The target is a nucleotidyltransferase family protein from Salinisphaera.

Target sequence: MNAADDITALAATVSQALAAAGIEAVLSGGAAVQIYSDAAYVSKDLDFVTAAGHRELRSVLATLGFKPGRSRRLFESADSAYLVEFPAWPLAVGDELVRSWACLRTQYGDLQILTPTQSVKDRLAAFYHWKDRQALLQAVCITRQQDNVDLAEIERWSKAEQSATGFETFKKHLEQ

Starting binder: MLSEKEKRELFKNMKEFAKNFEEEDNEEYLRKIDVIKELAGKGDWEKAEREFLRLVQKPRYGR

Computed backbone of the complex, before any changes:
């Protein structure tokens, strides 16, 4: 089992447990990058964006052997290398709400996750607004690995984010 | 321009987001949310939405 299979298995397990409890949650951030880059980049955190409160999350995560860490939105297990974190709702990329996402059917079950295009935007937002150049390289990697990334939509969104120059930098890296 | 439905959605999302910090006594985030609500109250809805979405994402990108 490789790193991509390990994180995908846990992410699908958590996503299904949350869904069974009626909790809407969307995998974002570095874990989505790991999945879409086939583990070219790795993360120690699963970030599920949700509106659910601590009590509901604690109840579900306990059934999976996870307990609260140092914050009410962070869960950990002695049996897992991964932390499970719950950033607060709403789900957004830069200045735009994300109103729909993907359901990825994995060999370990269904996983609610950003689309590849949304994951690229998420990484570019970190580059544009927080100067995270590693995120730029992750966005490039996803775009090369996935055949369904919508570059026209990313350009439209980048201009709306007042980041046309950042988008040109992204394109230059794609051409390398 | 935000529609009346979108304005109600923004307030709902701000209320739910604030709950995450009330129990933790995080006065900085609660103060920032209050400033954003004041912008909306003055009719500056587009700026209020932008500031709110940036605030929501700050913990995820502040590494």
């Amino acid at each position: 089992m490789n790193a991509a299979d390990d994180i995908t298995a846990l992410a699908a397990t958590v996503s299904q447990a949350l869904a069974a409890a009626g909790i809407e949650a969307v995998l974002s951030g570095g874990a989505a990058v790991q999945i879409y880059s086939d583990a070219a980049y790795v993360s120690k955190d699963l970030d599920f964006v949700t509106a659910a409160g601590h009590r509901e999350l604690r109840s579900v995560l306990a059934t999976l052997g996870f307990k609260p860490g140092r914050s009410r939105r962070l869960f950990e297990s002695a049996d897992s290398a991964y932390l499970v974190e719950f950033p607060a709702w709403p789900l957004a990329v830069g200045d735009e709400l994300v109103r729909s996402w993907a359901c990825l059917r994995t060999q370990y079950g269904d996983l609610q996750i950003l689309t590849p295009t949304q994951s690229v935007k998420d990484r570019l937002a970190a580059f544009y607004h927080w100067k995270d150049r590693q995120a730029l390289l992750q966005a490039v990697c996803i775009t090369r690995q996935q055949d369904n990334v919508d570059l026209a939509e990313i350009e439209r969104w980048s201009k709306a984010e007042q980041s046309a120059t950042g988008f040109e930098t992204f394109k230059k890296h794609l051409e390398q | 321009m935000l529609s009346e439905k979108e304005k109600r959605e923004l307030f709902k999302n701000m209320k739910e987001f604030a709950k995450n910090f009330e129990e933790e006594d995080n006065e900085e985030y609660l103060r920032k949310i209050d400033v954003i609500k004041e912008l909306a109250g003055k009719g500056d809805w587009e700026k209020a939405e932008r500031e709110f979405l940036r605030l929501v994402q700050k913990p995820r990108y502040g590494r």

All structures and binding effects described here were computed, and none were measured.

The first variant combined Q57H and Y61H in helix 3 and was predicted to bind far worse. Q57 had hydrogen-bonded to the backbone of the target's G94, while Y61 had bonded to its D122 and rested against A126 and W130. Histidine may have lacked the reach for these bonds, but the variant could not be placed reliably. The starting design remained the template.

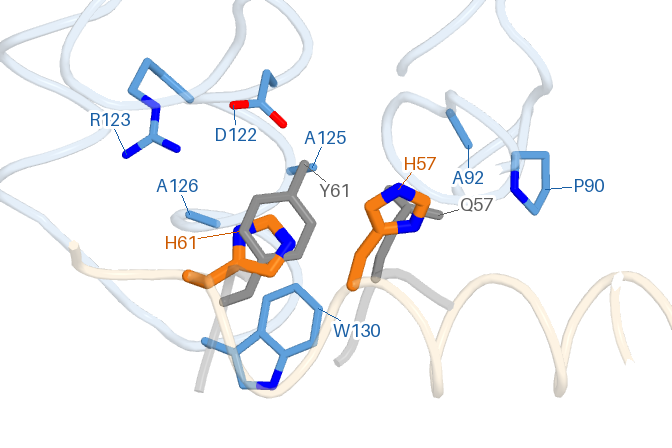
Q57H and Y61H near the target's A92, D122, A126 and W130, with old side chains in gray, new ones in orange and target residues in blue. Dashes in these pictures mark polar contacts in a single prediction; the discussion ignores those that don't recur across predictions.

F21M with Y61R was expected to enhance affinity, and became the template. The new side chains explained little: M21 only grazed the target's A88, and R61 gave up the tyrosine's contacts without finding lasting ones. The gain may have come from helix 1, where N20 met the target's A88 and E23 moved its salt bridge from the target's R72 to R73 while bonding to the H54 backbone.

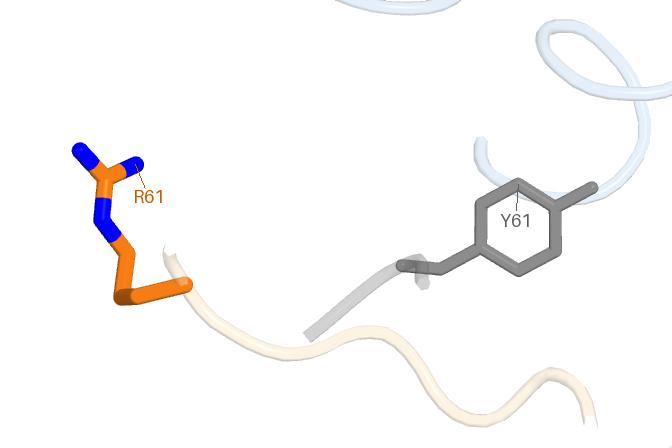
Y61R, with the old binder laid onto the new pose and no target residue close enough to draw.

The modelled interaction got stronger with E16V and P59Y, and both were kept. In helix 1, V16 settled against the target's A51, a small nonpolar surface that glutamate had hardly reached. In helix 3, where proline had made no lasting contact, Y59 lay against the target's P87 and A88 and bonded to the A88 backbone. Either could have helped, as could the binder's R61, now touching the target's D132.

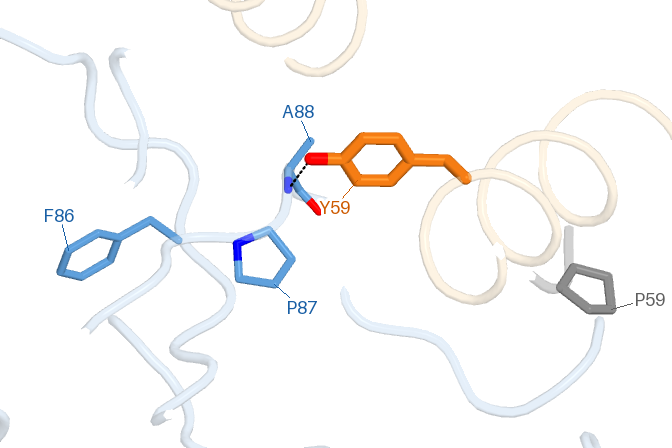
P59Y beside the target's F86, P87 and A88, with the old binder laid onto the new pose.

V16P, E23Q, R61Y and R63K together were strongly disfavored by the calculation, which found no dependable binding arrangement. Proline tends to disrupt a helix, and the charges removed at 23 and 61 had paired with the target's R73 and D132. Lysine may also have been a poor substitute for R63, which bridged the target's D47 and E85. No single cause could be picked out.

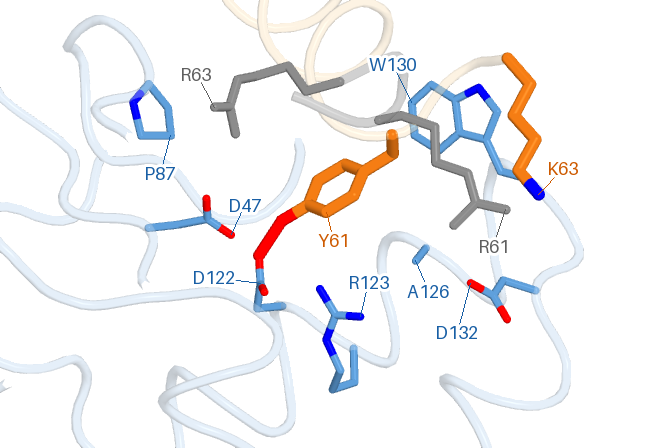
R61Y and R63K among the target's D47, P87, W130 and D132.

A variant carrying M1G, N20Q, G41A and R60N was predicted to bind better and became the template. Positions 1 and 41 stayed off the target. The longer Q20 kept asparagine's bond to the target's W89 backbone and also reached that of T50. N60 surrendered arginine's links to the target's A92 and D122, instead touching P87 and taking over the A88 backbone bond from the binder's Y59. These amides probably suited the exposed loop backbone, though neither was tested alone.

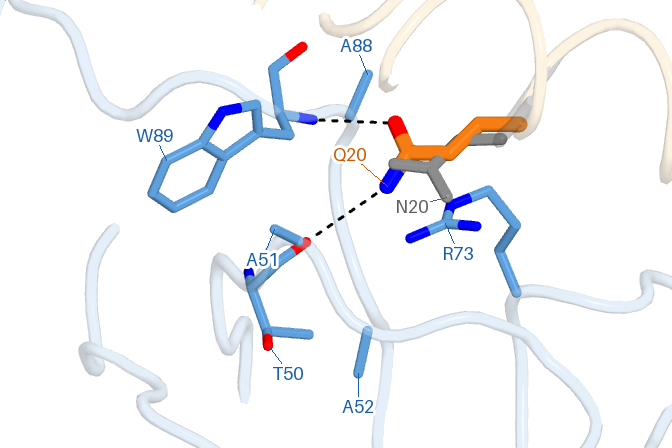
N20Q with the target's T50, A51, R73, A88 and W89.

Combining F52Y, L53V, R54S and N60Q in helix 3 was expected to reduce affinity sharply, and gave no trustworthy complex. F52 had rested on the target's P90, L53 on its D95 and L97, and R54 had formed a salt bridge with D95. Shrinking the leucine, losing that charge and altering the reach at 60 could all have contributed.

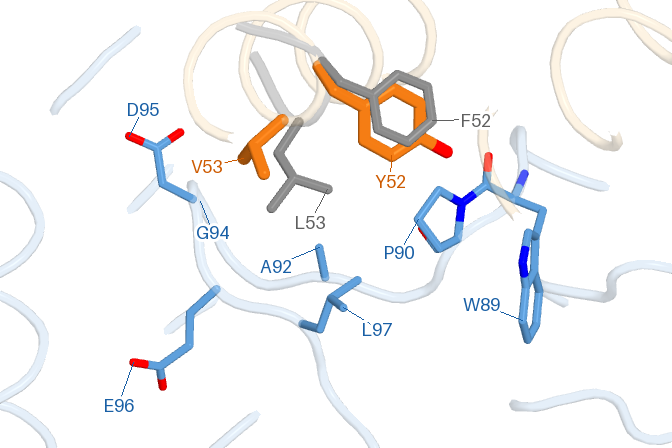
L53V and F52Y near the target's P90, D95 and L97, with the variant laid onto the earlier design's pose.

R8A with R50K left predicted binding about the same, and the template was unchanged. Position 8 had no lasting contact with either side chain. R50 had only skimmed the target's D95, and lysine kept the charge while brushing D95 and Q162.

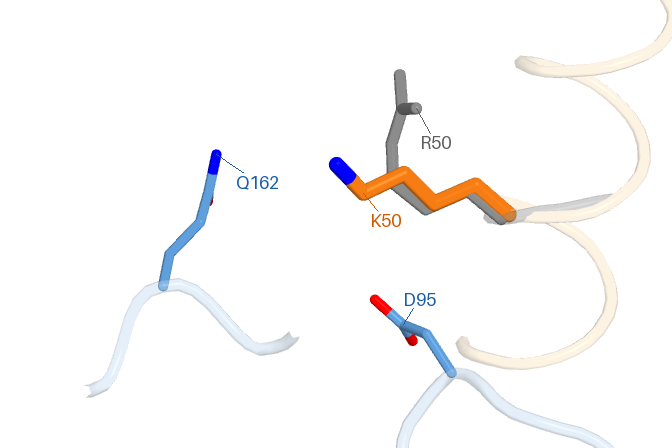
R50K near the target's D95 and Q162.

The calculation was indifferent to K19M plus Q57N, so neither was kept. Position 19 stayed clear of the target. The shorter N57 preserved the bond to the target's G94 backbone but lost the one to D95, suggesting that the D95 bond was dispensable.

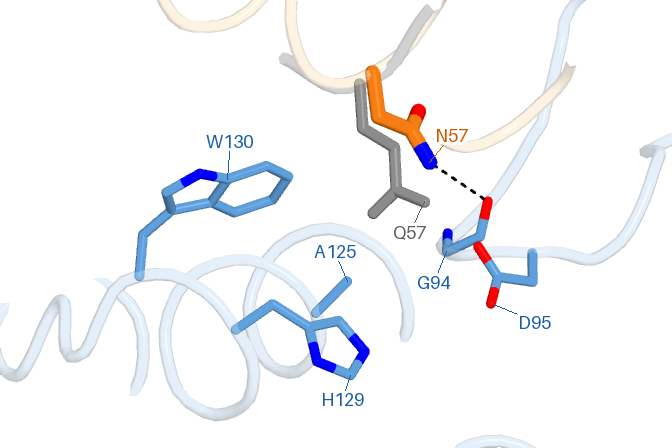
Q57N near the target's G94, D95, H129 and W130.

Pairing K19M with K32R also made no appreciable difference to predicted affinity. Neither the helix 1 position nor the helix 2 position engaged the target, before or after, and the template stood.

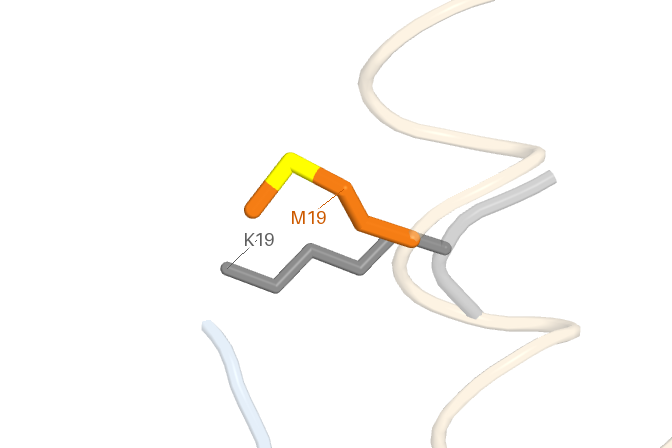
K19M, with no target residue close enough to draw.

N13V, F17W, E24I and L53I together were predicted to bind worse. V13 still touched the target's P90 but could not make asparagine's hydrogen bond to W89, and the bulkier W17 only grazed the A88 that phenylalanine had rested on. I24 shifted from the target's R73 to R72, while I53 kept leucine's partners. The binder's E9 and V16 also lost contacts, so helix 1 probably sat less well.

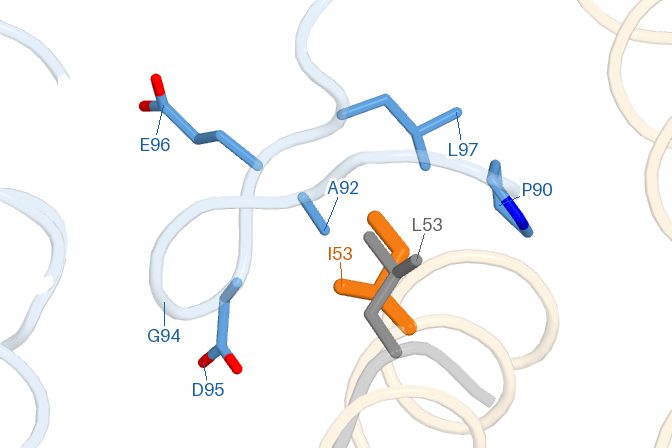
L53I beside the target's D95, E96 and L97.

With R8A and E46D, the modelled interaction was essentially unchanged, and neither was adopted. Both positions stayed out of the interface, so losing a charge at one and shortening an acid at the other had little to disturb.

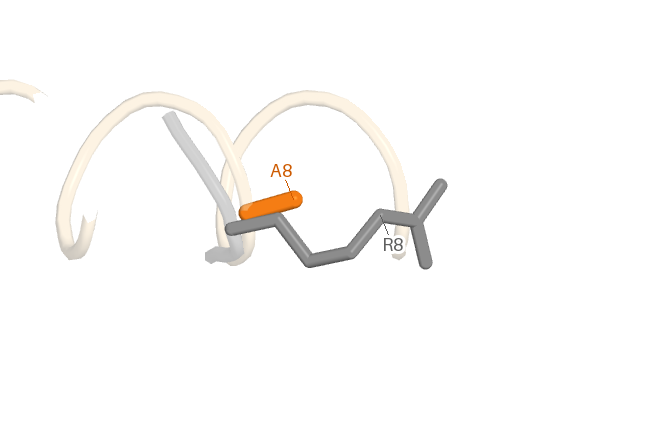
R8A, with no target residue near enough to be shown.

Q57N combined with N60K was disfavored by the calculation. N57 again held the target's G94 backbone. K60 kept the bond to the target's A88 and added one to the P90 backbone, but the binder's Q20 lost touch with A88 and its R63 with P87. Since Q57N had been tolerated earlier, lysine was the likelier cause, although its own contacts did not show why.

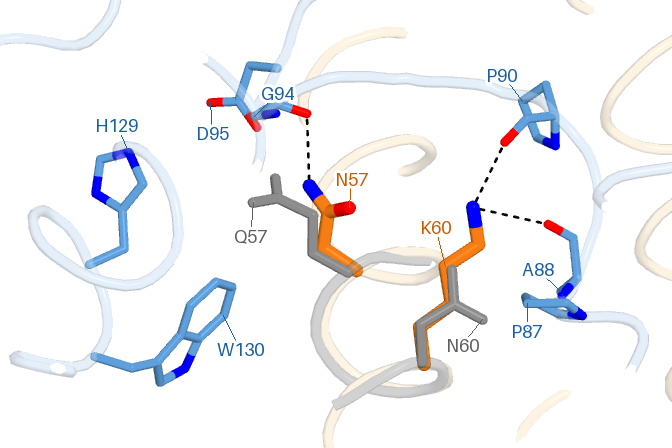
N60K and Q57N with the target's P87, A88, P90, G94 and D95.

K42A with Q57N was predicted to bind about as well as the template, which stayed in place. Position 42 in helix 2 did not reach the target, and N57 once more kept the bond to the target's G94 without the one to D95. This supported the view that either amide would serve at 57.

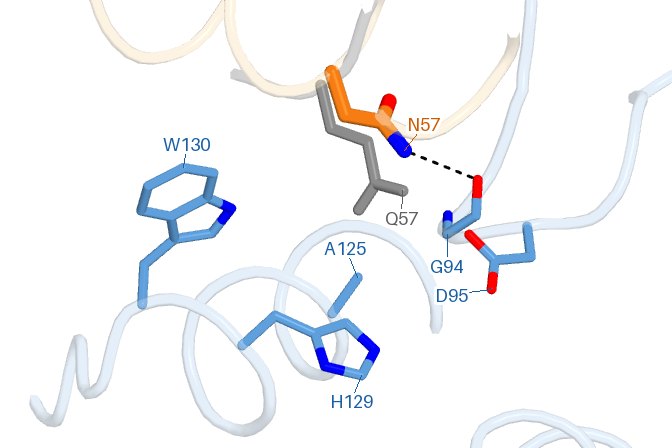
Q57N beside the target's G94, D95 and W130.

The modelled interaction got weaker with Y59W and N60M. Tryptophan spread beyond the target's A88 to R73 and P87, but methionine stayed against P87 without asparagine's bond to the A88 backbone. The binder's Q57 also lost its hydrogen bonds to the target's G94 and D95. Extra nonpolar contact apparently did not make up for the missing polar ones.

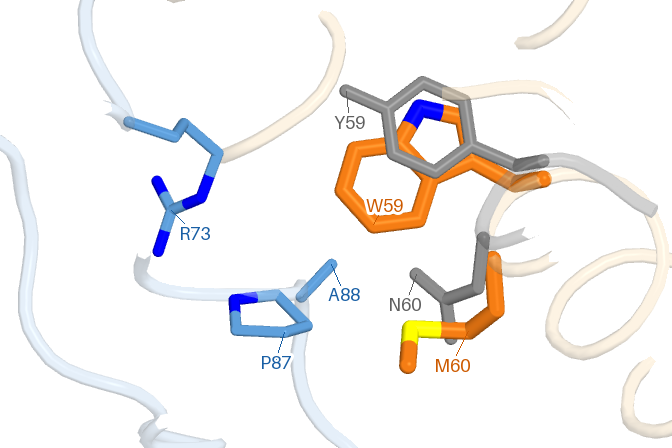
Y59W and N60M against the target's R73, P87 and A88.

V16W plus R63V was expected to reduce affinity. Valine at 16 had fitted against the target's A51 and W89, whereas tryptophan hardly reached A51, and the binder's nearby Q20 lost its bonds to the target's T50 and W89. At the C-terminus, V63 could not replace arginine's salt bridges to the target's D47 and E85. Crowding at one site and lost charge at the other were both plausible causes.

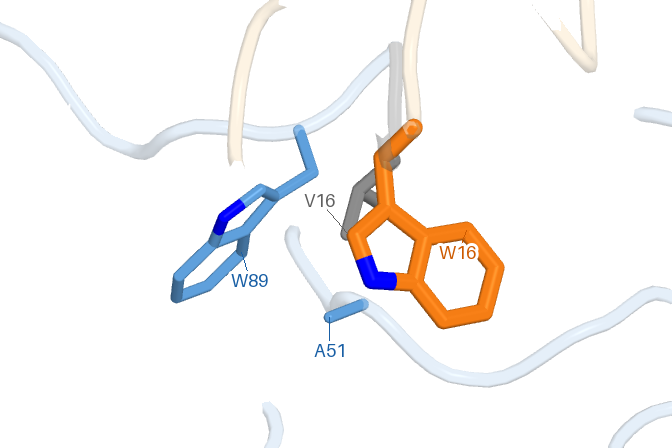
V16W next to the target's A51 and W89.

N60M with R61L was predicted to bind much worse. M60 again lacked the bond to the target's A88, and L61 still lay against the target's W130 but lost the salt bridge to D132. The drop was larger than when N60M accompanied Y59W, hinting that the charge at 61 mattered, though R61L was never tested alone.

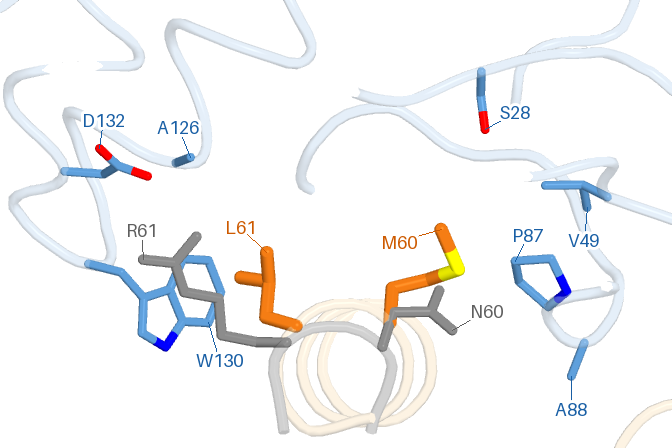
N60M and R61L near the target's P87, A88, W130 and D132.

E9D and F52L had no clear effect on predicted affinity and were not kept. D9 preserved the salt bridge to the target's R99 but no longer touched L97. L52 fell short of the target's P90, and the binder's V56 moved from P90 to A88. The aromatic ring at 52 therefore seemed replaceable, at least in this pairing.

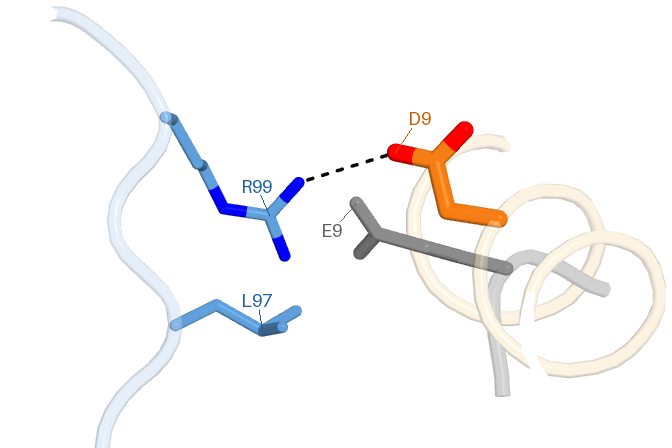
E9D with the target's L97 and R99.

E49D with R50V was neither favored nor disfavored by the calculation. E49 had only brushed the target's L97, and aspartate lost even that, while V50 skimmed the target's D95 as arginine had. Both positions seemed to lie at the fringe of the interface.

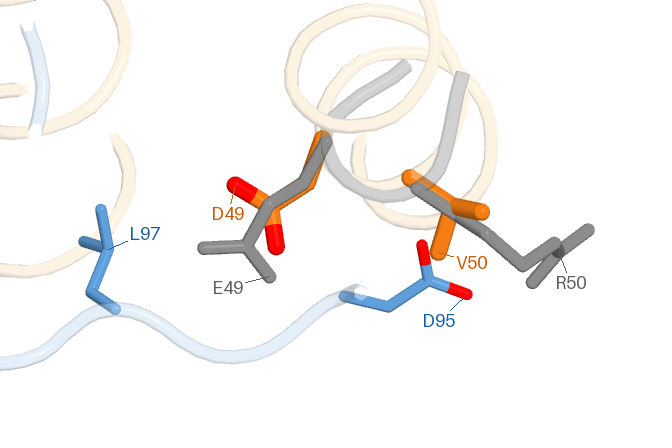
R50V and E49D near the target's D95 and L97.

The best design overall carried M1G, E16V, N20Q, F21M, G41A, P59Y, R60N and Y61R. It was predicted to bind far better than the start, with a confidently modelled interface.

Final binder: GLSEKEKRELFKNMKVFAKQMEEEDNEEYLRKIDVIKELAAKGDWEKAEREFLRLVQKYNRGR

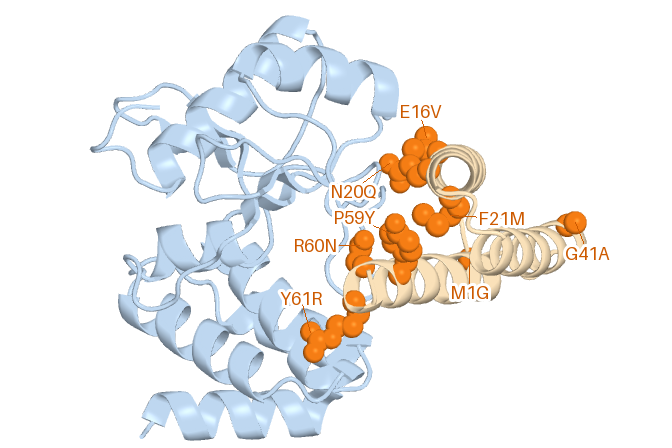
The whole final complex, with the target in pale blue, the binder in pale orange and side chains that differ from the start as orange spheres.

For this target, the predictions favored a binder whose helices 1 and 3 gripped the loop running from the target's P87 to R99. Amides suited the exposed backbone there and nearby: Q20 for the target's T50 and W89, N60 for its A88, and glutamine or asparagine at 57 for its G94, with N13 also bonding to W89. Nonpolar contact came from a compact V16 on the target's A51, F17 and Y59 on its A88, L53 on its L97 and V56 on its P90.

The favored design surrounded this with complementary charges: an acid at 9 for the target's R99, E23 for its R73, R54 for its D95, R61 for its D132 and R63 for its D47 and E85. Binder positions 8, 19, 32, 42, 46, 49 and 50 tolerated the changes tried.

Going by the calculations, the things to avoid were proline or tryptophan at 16, longer side chains in place of N60, histidines at 57 and 61 together, reworking 13 and 17 together, and loss of the arginines at 54, 61 or 63. Because every variant carried several mutations, these preferences for individual positions remained inferences.